The target is an HPr family phosphocarrier protein from an unclassified Oscillospiraceae bacterium, or possibly one domain of it. The site is a helical surface that mixes hydrophobic and charged side chains.

Target sequence: MEMKIRLATVQDAAMFVTKMENIAGDADLKLGSRTVDAKSLIGVLQLGVGQETVLDIHSDQEGERMKDVLKAYIV

The binder is an antibody Fv, starting from: VH: QVQLQETGGGLVQPGGSMKISCVTSGFTDELTLISWVRQSPGKGLEWVAEIGSPAIGRTTYYAPSVKGRFTVSRDDSQNMVYLQMNNLRAEDTGIYYCAQSNLRRPAFDYWGQGTTVTVSS VL: DIVLTQTPLTLPVSPGQRATISCRASQSLLYAGDNFLNWYQQKPGQPPKLLVHAASNLASGVPARFSGSGSGTDFTLTIHPVEPEDFATYYCQQTVGYPYTFGGGTKLEIK

Folding the sequences together gives this model.
Amino acid sequence: MEMKIRLATVQDAAMFVTKMENIAGDADLKLGSRTVDAKSLIGVLQLGVGQETVLDIHSDQEGERMKDVLKAYIV
Amino acid sequence: QVQLQETGGGLVQPGGSMKISCVTSGFTDELTLISWVRQSPGKGLEWVAEIGSPAIGRTTYYAPSVKGRFTVSRDDSQNMVYLQMNNLRAEDTGIYYCAQSNLRRPAFDYWGQGTTVTVSS
Amino acid sequence: DIVLTQTPLTLPVSPGQRATISCRASQSLLYAGDNFLNWYQQKPGQPPKLLVHAASNLASGVPARFSGSGSGTDFTLTIHPVEPEDFATYYCQQTVGYPYTFGGGTKLEIK
Repeated sequence: MEMKIRLATVQDAAMFVTKMENIAGDADLKLGSRTVDAKSLIGVLQLGVGQETVLDIHSDQEGERMKDVLKAYIV
Repeated sequence: QVQLQETGGGLVQPGGSMKISCVTSGFTDELTLISWVRQSPGKGLEWVAEIGSPAIGRTTYYAPSVKGRFTVSRDDSQNMVYLQMNNLRAEDTGIYYCAQSNLRRPAFDYWGQGTTVTVSS
Repeated sequence: DIVLTQTPLTLPVSPGQRATISCRASQSLLYAGDNFLNWYQQKPGQPPKLLVHAASNLASGVPARFSGSGSGTDFTLTIHPVEPEDFATYYCQQTVGYPYTFGGGTKLEIK
């Protein structure tokens, strides 16, 4: 399941990763051709904050559950 | 052991400039944030600015009251964090602390002793 | 900006009694399942000292007579029993969003 998100600050990135660490299965954060593990804070920070990115949660069940949890970041 | 010490305070005229410094030691966590926090009788404790470690991308954030006038920076080879204060006003008078927090658990668990900045004619 | 309102401004107590200090936030401090509300103690001539982070977690070396509670917008610091060294000013702080803000302080005084 894919959704567009924006992490405005480094604090938002840290809190996002905290939420992502609690899901079952894999998730990726993508910016153009760059892909990082959405559960890796250093990876997410290297991708950069303030930009629209694509979150890919590999489990559709987890993706649907996380829509409400991630609502503040969805664009 | 984490230790922080501020230097460089003093008397400055309104409209003037001053640079204060924070010597840091004992840090091992790549998610460390250093903030400047000031205290005055009229305004109490006020967060002023923050700078992240190199691993965080050295990102900076400023309180609205100082944005555009103050610049926080760091020299990691000297374990120094700086606050450049321009166009100073009487309301900038206070004790300036540097304080450490962590990006995952943002709370100021280490503080310096503070340096006094007095903006007066 | 998130405004933190502390009550009371001054709290006279006797050693051995319970002290209860309130902090109310203008917006929820709950984010990602955690409350981003910290408590500090400050004695004259000293920097603030962290007592509690994330509303209820005691900082290292803080005595168990200190406790934090609350969620969302209403938070409490409790000291029981109050000891002579606890007479100081107490500040709440939010770190849920920039700019970080502090409460106005509560002075704990000998009754």

Every structure and binding effect described here is predicted by computation, not measured. H: and L: mark the binder's heavy and light chains, each numbered sequentially, and unprefixed residues are the target's.

The first step is H:Leu31Phe in CDR-H1, where leucine packs against Leu41. The design scores about the same and is not kept. The ring adds Ala14, but the pose shifts: H:Ala55 meets Ile42, while H:Ile56 and H:Thr59 leave Val10. Gains and losses may cancel.

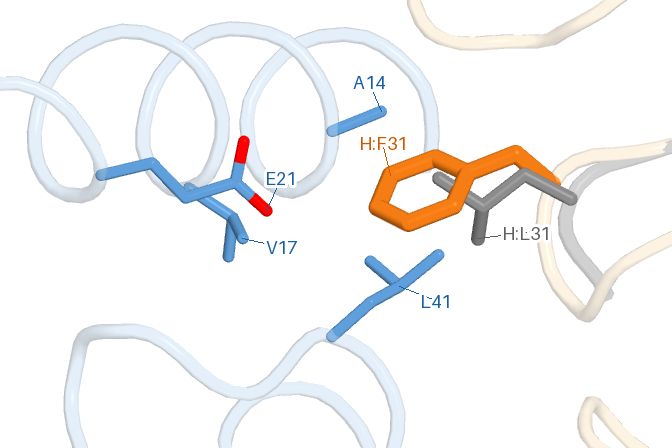
H:Leu31Phe near Ala14, Val17, Glu21 and Leu41, with the old binder laid onto the new pose, the old side chain gray, the new one orange and target residues blue. In every panel, a dashed line is a polar contact in that particular model; the discussion ignores those that don't recur across predictions.

Next come L:Tyr31Lys in CDR-L1 and L:Tyr98Lys in CDR-L3. The first tyrosine lies against Met15 and hydrogen-bonds to Tyr73; the second rests on Thr9 and Gln11. The pair is predicted to bind more tightly and becomes the running best. L:Lys31 forms a salt bridge with Asp12, L:Lys98 has no lasting contact, and L:Asp34 now pairs with Lys19. Charge complementarity probably helps, though neither swap is tested alone.

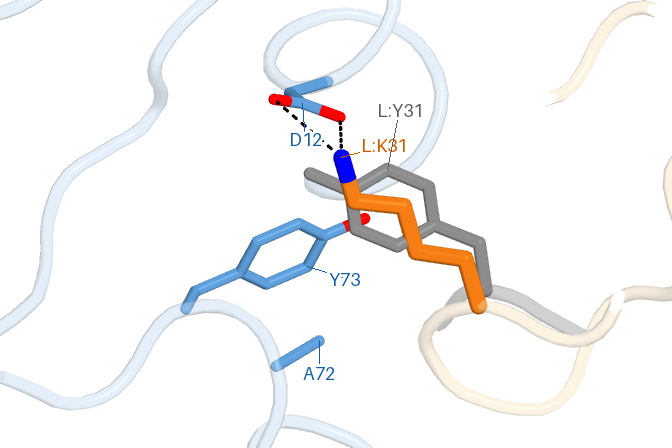
L:Tyr31Lys with Asp12, Ala72 and Tyr73, the old binder overlaid on the new pose.

The third step combines H:Ala55Gly, H:Ile56Trp, H:Leu103Met and L:Tyr100Phe. In CDR-H2, H:Ala55 grazes Leu45, and H:Ile56 grazes Val10 and Leu45. H:Leu103 in CDR-H3 packs against Val10 and Ala14, and L:Tyr100 hydrogen-bonds to Gln11. The modelled interface deteriorates. Tryptophan settles onto Val10 and Leu45 and methionine onto Val10 and Gln11, but glycine and phenylalanine make no stable contact. The backbone hydrogen bonds from L:Thr95 to Gln11 and L:Ala32 to Lys19 also go, so lost polar contacts may outweigh the added packing.

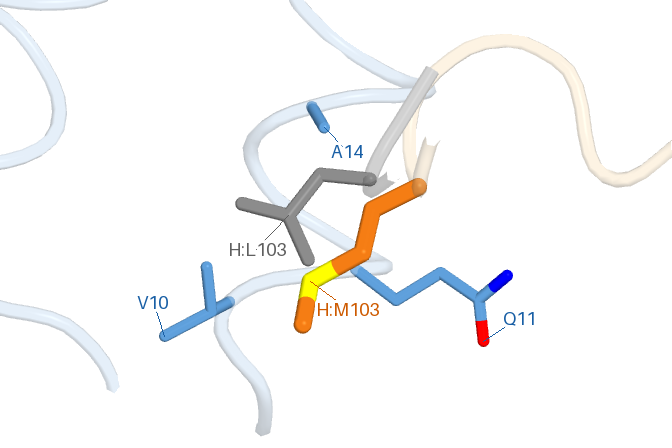
H:Leu103Met beside Val10, Gln11 and Ala14.

L:Phe36Tyr adds a hydroxyl to a CDR-L1 ring that sits on Met15. Predicted binding is essentially unchanged, and the running best stands. Tyrosine packs on the same methionine, its hydroxyl apparently adding little.

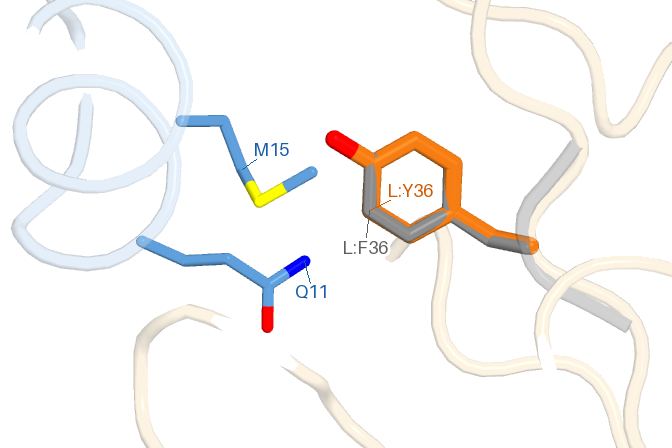
L:Phe36Tyr with Gln11 and Met15.

The fifth step makes H:Arg104Lys, L:Lys31Tyr, L:Gly33Tyr and L:Phe36Tyr. H:Arg104 in CDR-H3 is salt-bridged to Glu21 and L:Lys31 to Asp12; L:Gly33 has no regular partner, and L:Phe36 lies on Met15. The set is computed to be favorable, and all four swaps are carried forward. H:Lys104 keeps the salt bridge and packs against Thr18 and Leu41. The restored L:Tyr31 packs and hydrogen-bonds with Asp12, L:Tyr33 reaches Asp68 and Val69, and L:Tyr36 only brushes Met15. Gln11 loses its hydrogen bonds to L:Thr95 and L:Tyr100 but gains a backbone one with H:Leu103. The wider footprint is a plausible cause, though no single swap can be credited.

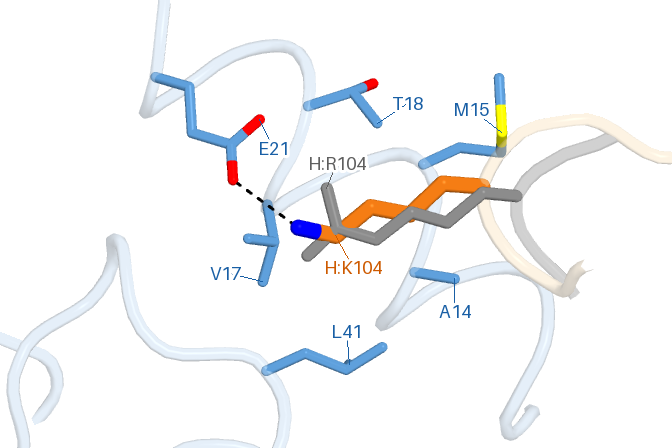
H:Arg104Lys among Ala14, Met15, Val17, Thr18, Glu21 and Leu41.

H:Leu31Phe is now tried on this background, with the leucine still against Leu41. The design is superior by the score and becomes the running best. Phenylalanine spans Leu41 and Ile42 with no contacts lost elsewhere, probably burying more hydrophobic surface. The same swap was neutral in the first step, so its value depends on the rest of the interface.

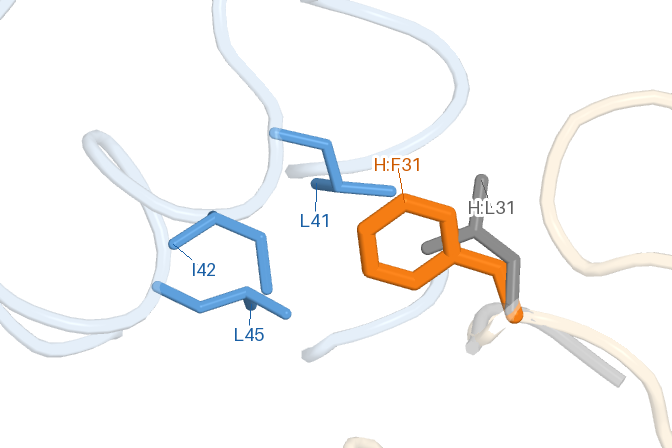
H:Leu31Phe with Leu41, Ile42 and Leu45.

The seventh step brings H:Ala55Tyr, L:Tyr31Gln, L:Tyr33Trp and L:Tyr36Trp. The alanine makes no stable contact, while the tyrosines respectively engage Asp12, cover Asp68 and Val69, and skim Met15. This design is predicted to bind far more weakly. It cannot be placed on the target with confidence, so contacts offer no explanation. Three larger side chains at once may be too crowded.

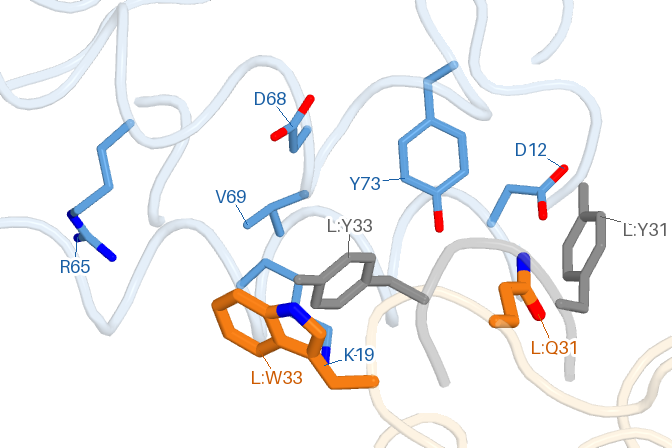
L:Tyr33Trp and L:Tyr31Gln, shown with Asp12, Lys19, Arg65, Asp68, Val69 and Tyr73.

H:Leu103Phe and L:Tyr33His follow. The leucine packs against Val10 and makes a backbone hydrogen bond with Gln11, and the tyrosine covers Asp68 and Val69. The modelled interface deteriorates sharply. Histidine keeps both partners, but H:Phe103 lies on Gln11 and Ala14, giving up Val10 and the hydrogen bond. H:Phe31 also leaves Ile42, and L:Tyr31 stops packing on Asp12. The ring at H:103 may unseat the binder, although histidine could share the blame.

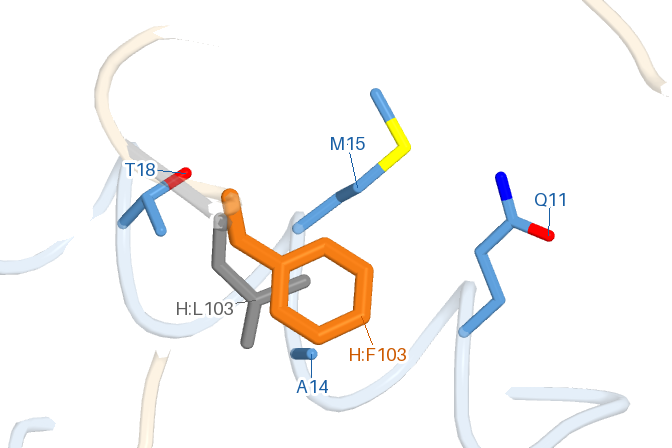
H:Leu103Phe with Gln11, Ala14, Met15 and Thr18, the old binder overlaid on the new pose.

L:Asn57Thr changes a CDR-L2 residue that does not engage the target. The computed effect is neutral, and the swap is dropped. Threonine finds no partner either.

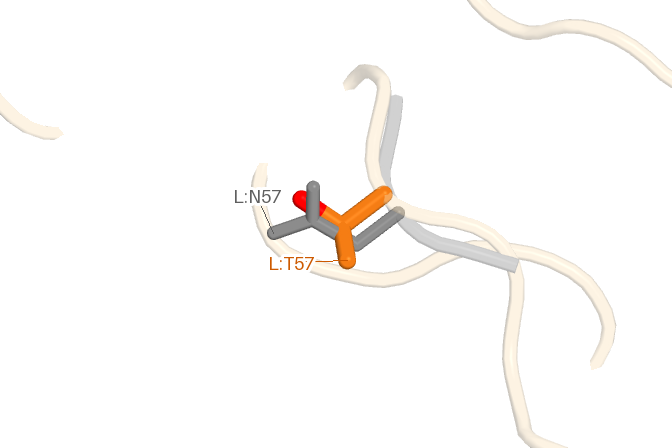
L:Asn57Thr, with no target residue near enough to draw.

The tenth step pairs H:Ile56Val with L:Ala32Val. The isoleucine just reaches Val10, while the alanine packs against Tyr73 and has a backbone hydrogen bond with Lys19. The result is far inferior by the score. H:Val56 only grazes Val10, Leu41 and Leu45, and L:Val32 keeps Tyr73 but loses the hydrogen bond. Despite some new heavy-chain packing, H:Phe31 leaves Ile42, H:Lys104 leaves Leu41 and L:Tyr33 leaves Asp68. A branched side chain at L:32 may fit poorly, but the two swaps are not separated.

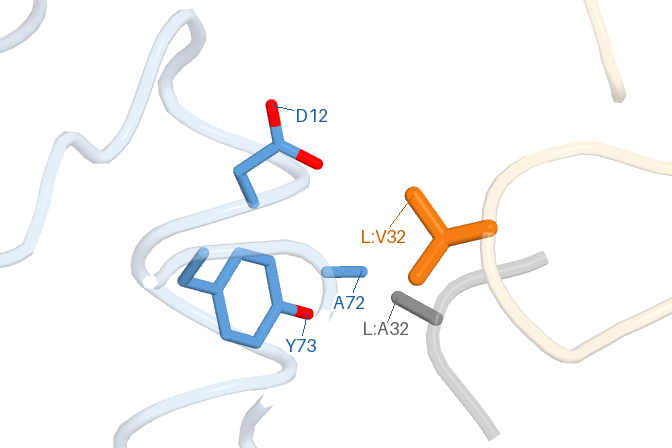
L:Ala32Val beside Asp12, Ala72 and Tyr73.

Then come H:Phe31Met, H:Leu103Glu, H:Lys104Arg and L:Tyr36Val. The old residues respectively cover Leu41 and Ile42, hold Val10 and Gln11, pair with Glu21 while packing on Thr18 and Leu41, and brush Met15. The combination is computed to be strongly unfavorable, and no reliable pose emerges. Glutamate is one suspect, since it puts a charge where leucine met hydrophobic Val10.

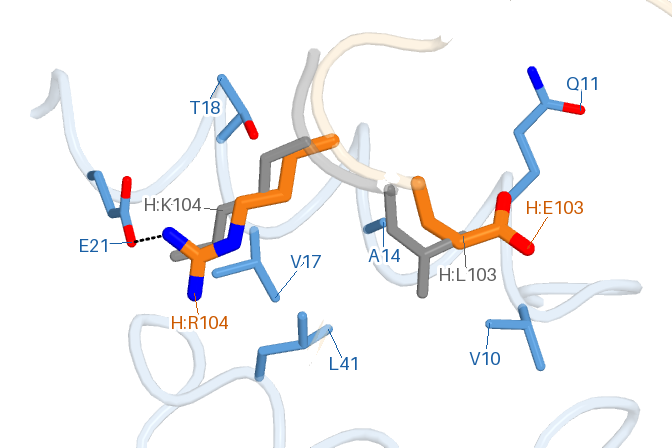
H:Lys104Arg and H:Leu103Glu, shown with Val10, Gln11, Ala14, Val17, Thr18, Glu21 and Leu41.

H:Ala55Val enlarges a CDR-H2 residue that has no stable contact. This design is predicted to bind more tightly and becomes the running best. Valine lightly touches Ile42 and may extend the hydrophobic patch covered by H:Phe31, though so faint a contact is only a partial explanation.

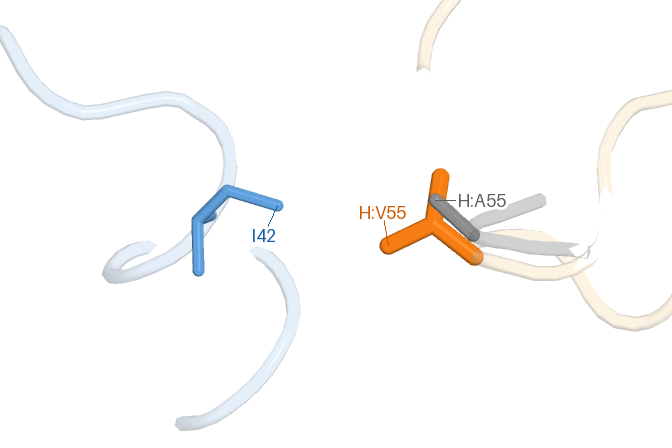
H:Ala55Val next to Ile42.

L:Leu37Phe alters a CDR-L1 position with no target partner. The score hardly moves, and leucine stays. Phenylalanine also lacks a partner, and although neighboring L:Tyr36 now packs on Gln11, no benefit shows.

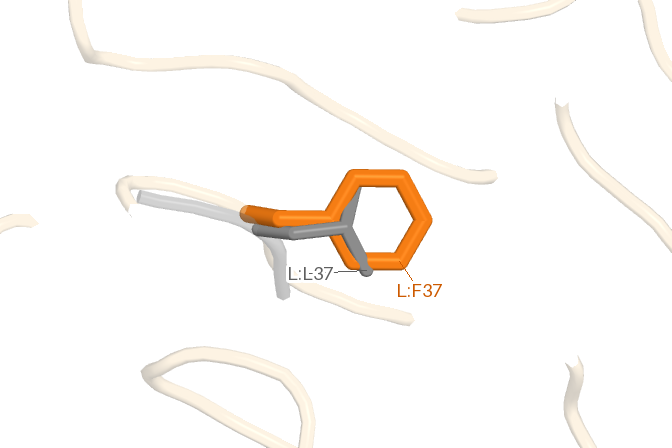
L:Leu37Phe, with no target residue within drawing range.

H:Arg58Tyr in CDR-H2 is next, together with L:Asn57Thr; neither old residue engages the target. The modelled interface is about as good as before, and the running best is retained. Both replacements also stay clear of the target.

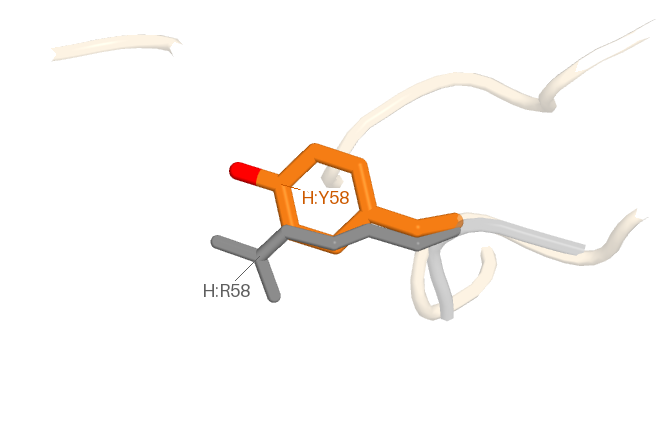
H:Arg58Tyr, with no target residue close enough to show.

H:Pro54Ala replaces a CDR-H2 proline that makes no lasting contact. Predicted binding stays level, so proline remains. Alanine makes none either, and the loop seems to tolerate losing the rigid ring.

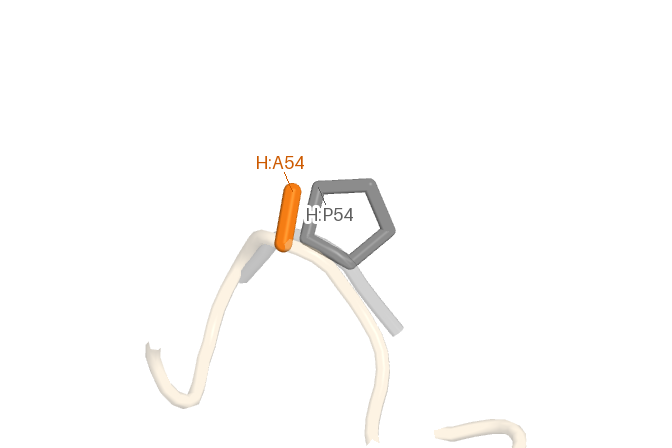
H:Pro54Ala, without any target residue near enough to draw.

The best design overall is the one from the twelfth step. It is far superior to the start by the score, has a confidently predicted interface, and carries H:Leu31Phe, H:Ala55Val, H:Arg104Lys, L:Gly33Tyr, L:Phe36Tyr and L:Tyr98Lys.

Final sequence: VH: QVQLQETGGGLVQPGGSMKISCVTSGFTDEFTLISWVRQSPGKGLEWVAEIGSPVIGRTTYYAPSVKGRFTVSRDDSQNMVYLQMNNLRAEDTGIYYCAQSNLKRPAFDYWGQGTTVTVSS VL: DIVLTQTPLTLPVSPGQRATISCRASQSLLYAYDNYLNWYQQKPGQPPKLLVHAASNLASGVPARFSGSGSGTDFTLTIHPVEPEDFATYYCQQTVGKPYTFGGGTKLEIK

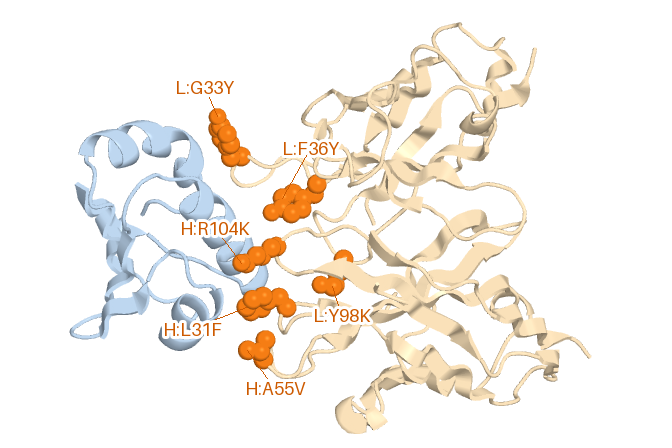
The whole final complex, with the target pale blue, the binder pale orange and side chains that differ from the start as orange spheres.

For this target, the predictions favor hydrophobic cover over Leu41 and Ile42, from phenylalanine at H:31 with valine at H:55 nearby. They favor leucine at H:103 against Val10 and Gln11, and complementary charges: lysine at H:104 for Glu21 and aspartate at L:34 for Lys19. In CDR-L1 they favor tyrosine at L:31 for Asp12, a small alanine at L:32 beside Lys19 and Tyr73, and tyrosine at L:33 over Asp68 and Val69.

The predictions disfavor replacing H:Leu103, putting valine at L:32 and adding several bulky rings together, though each warning rests on combined swaps. Swaps that never reach the target, as at H:54, H:58, L:37 and L:57, bring no computed gain.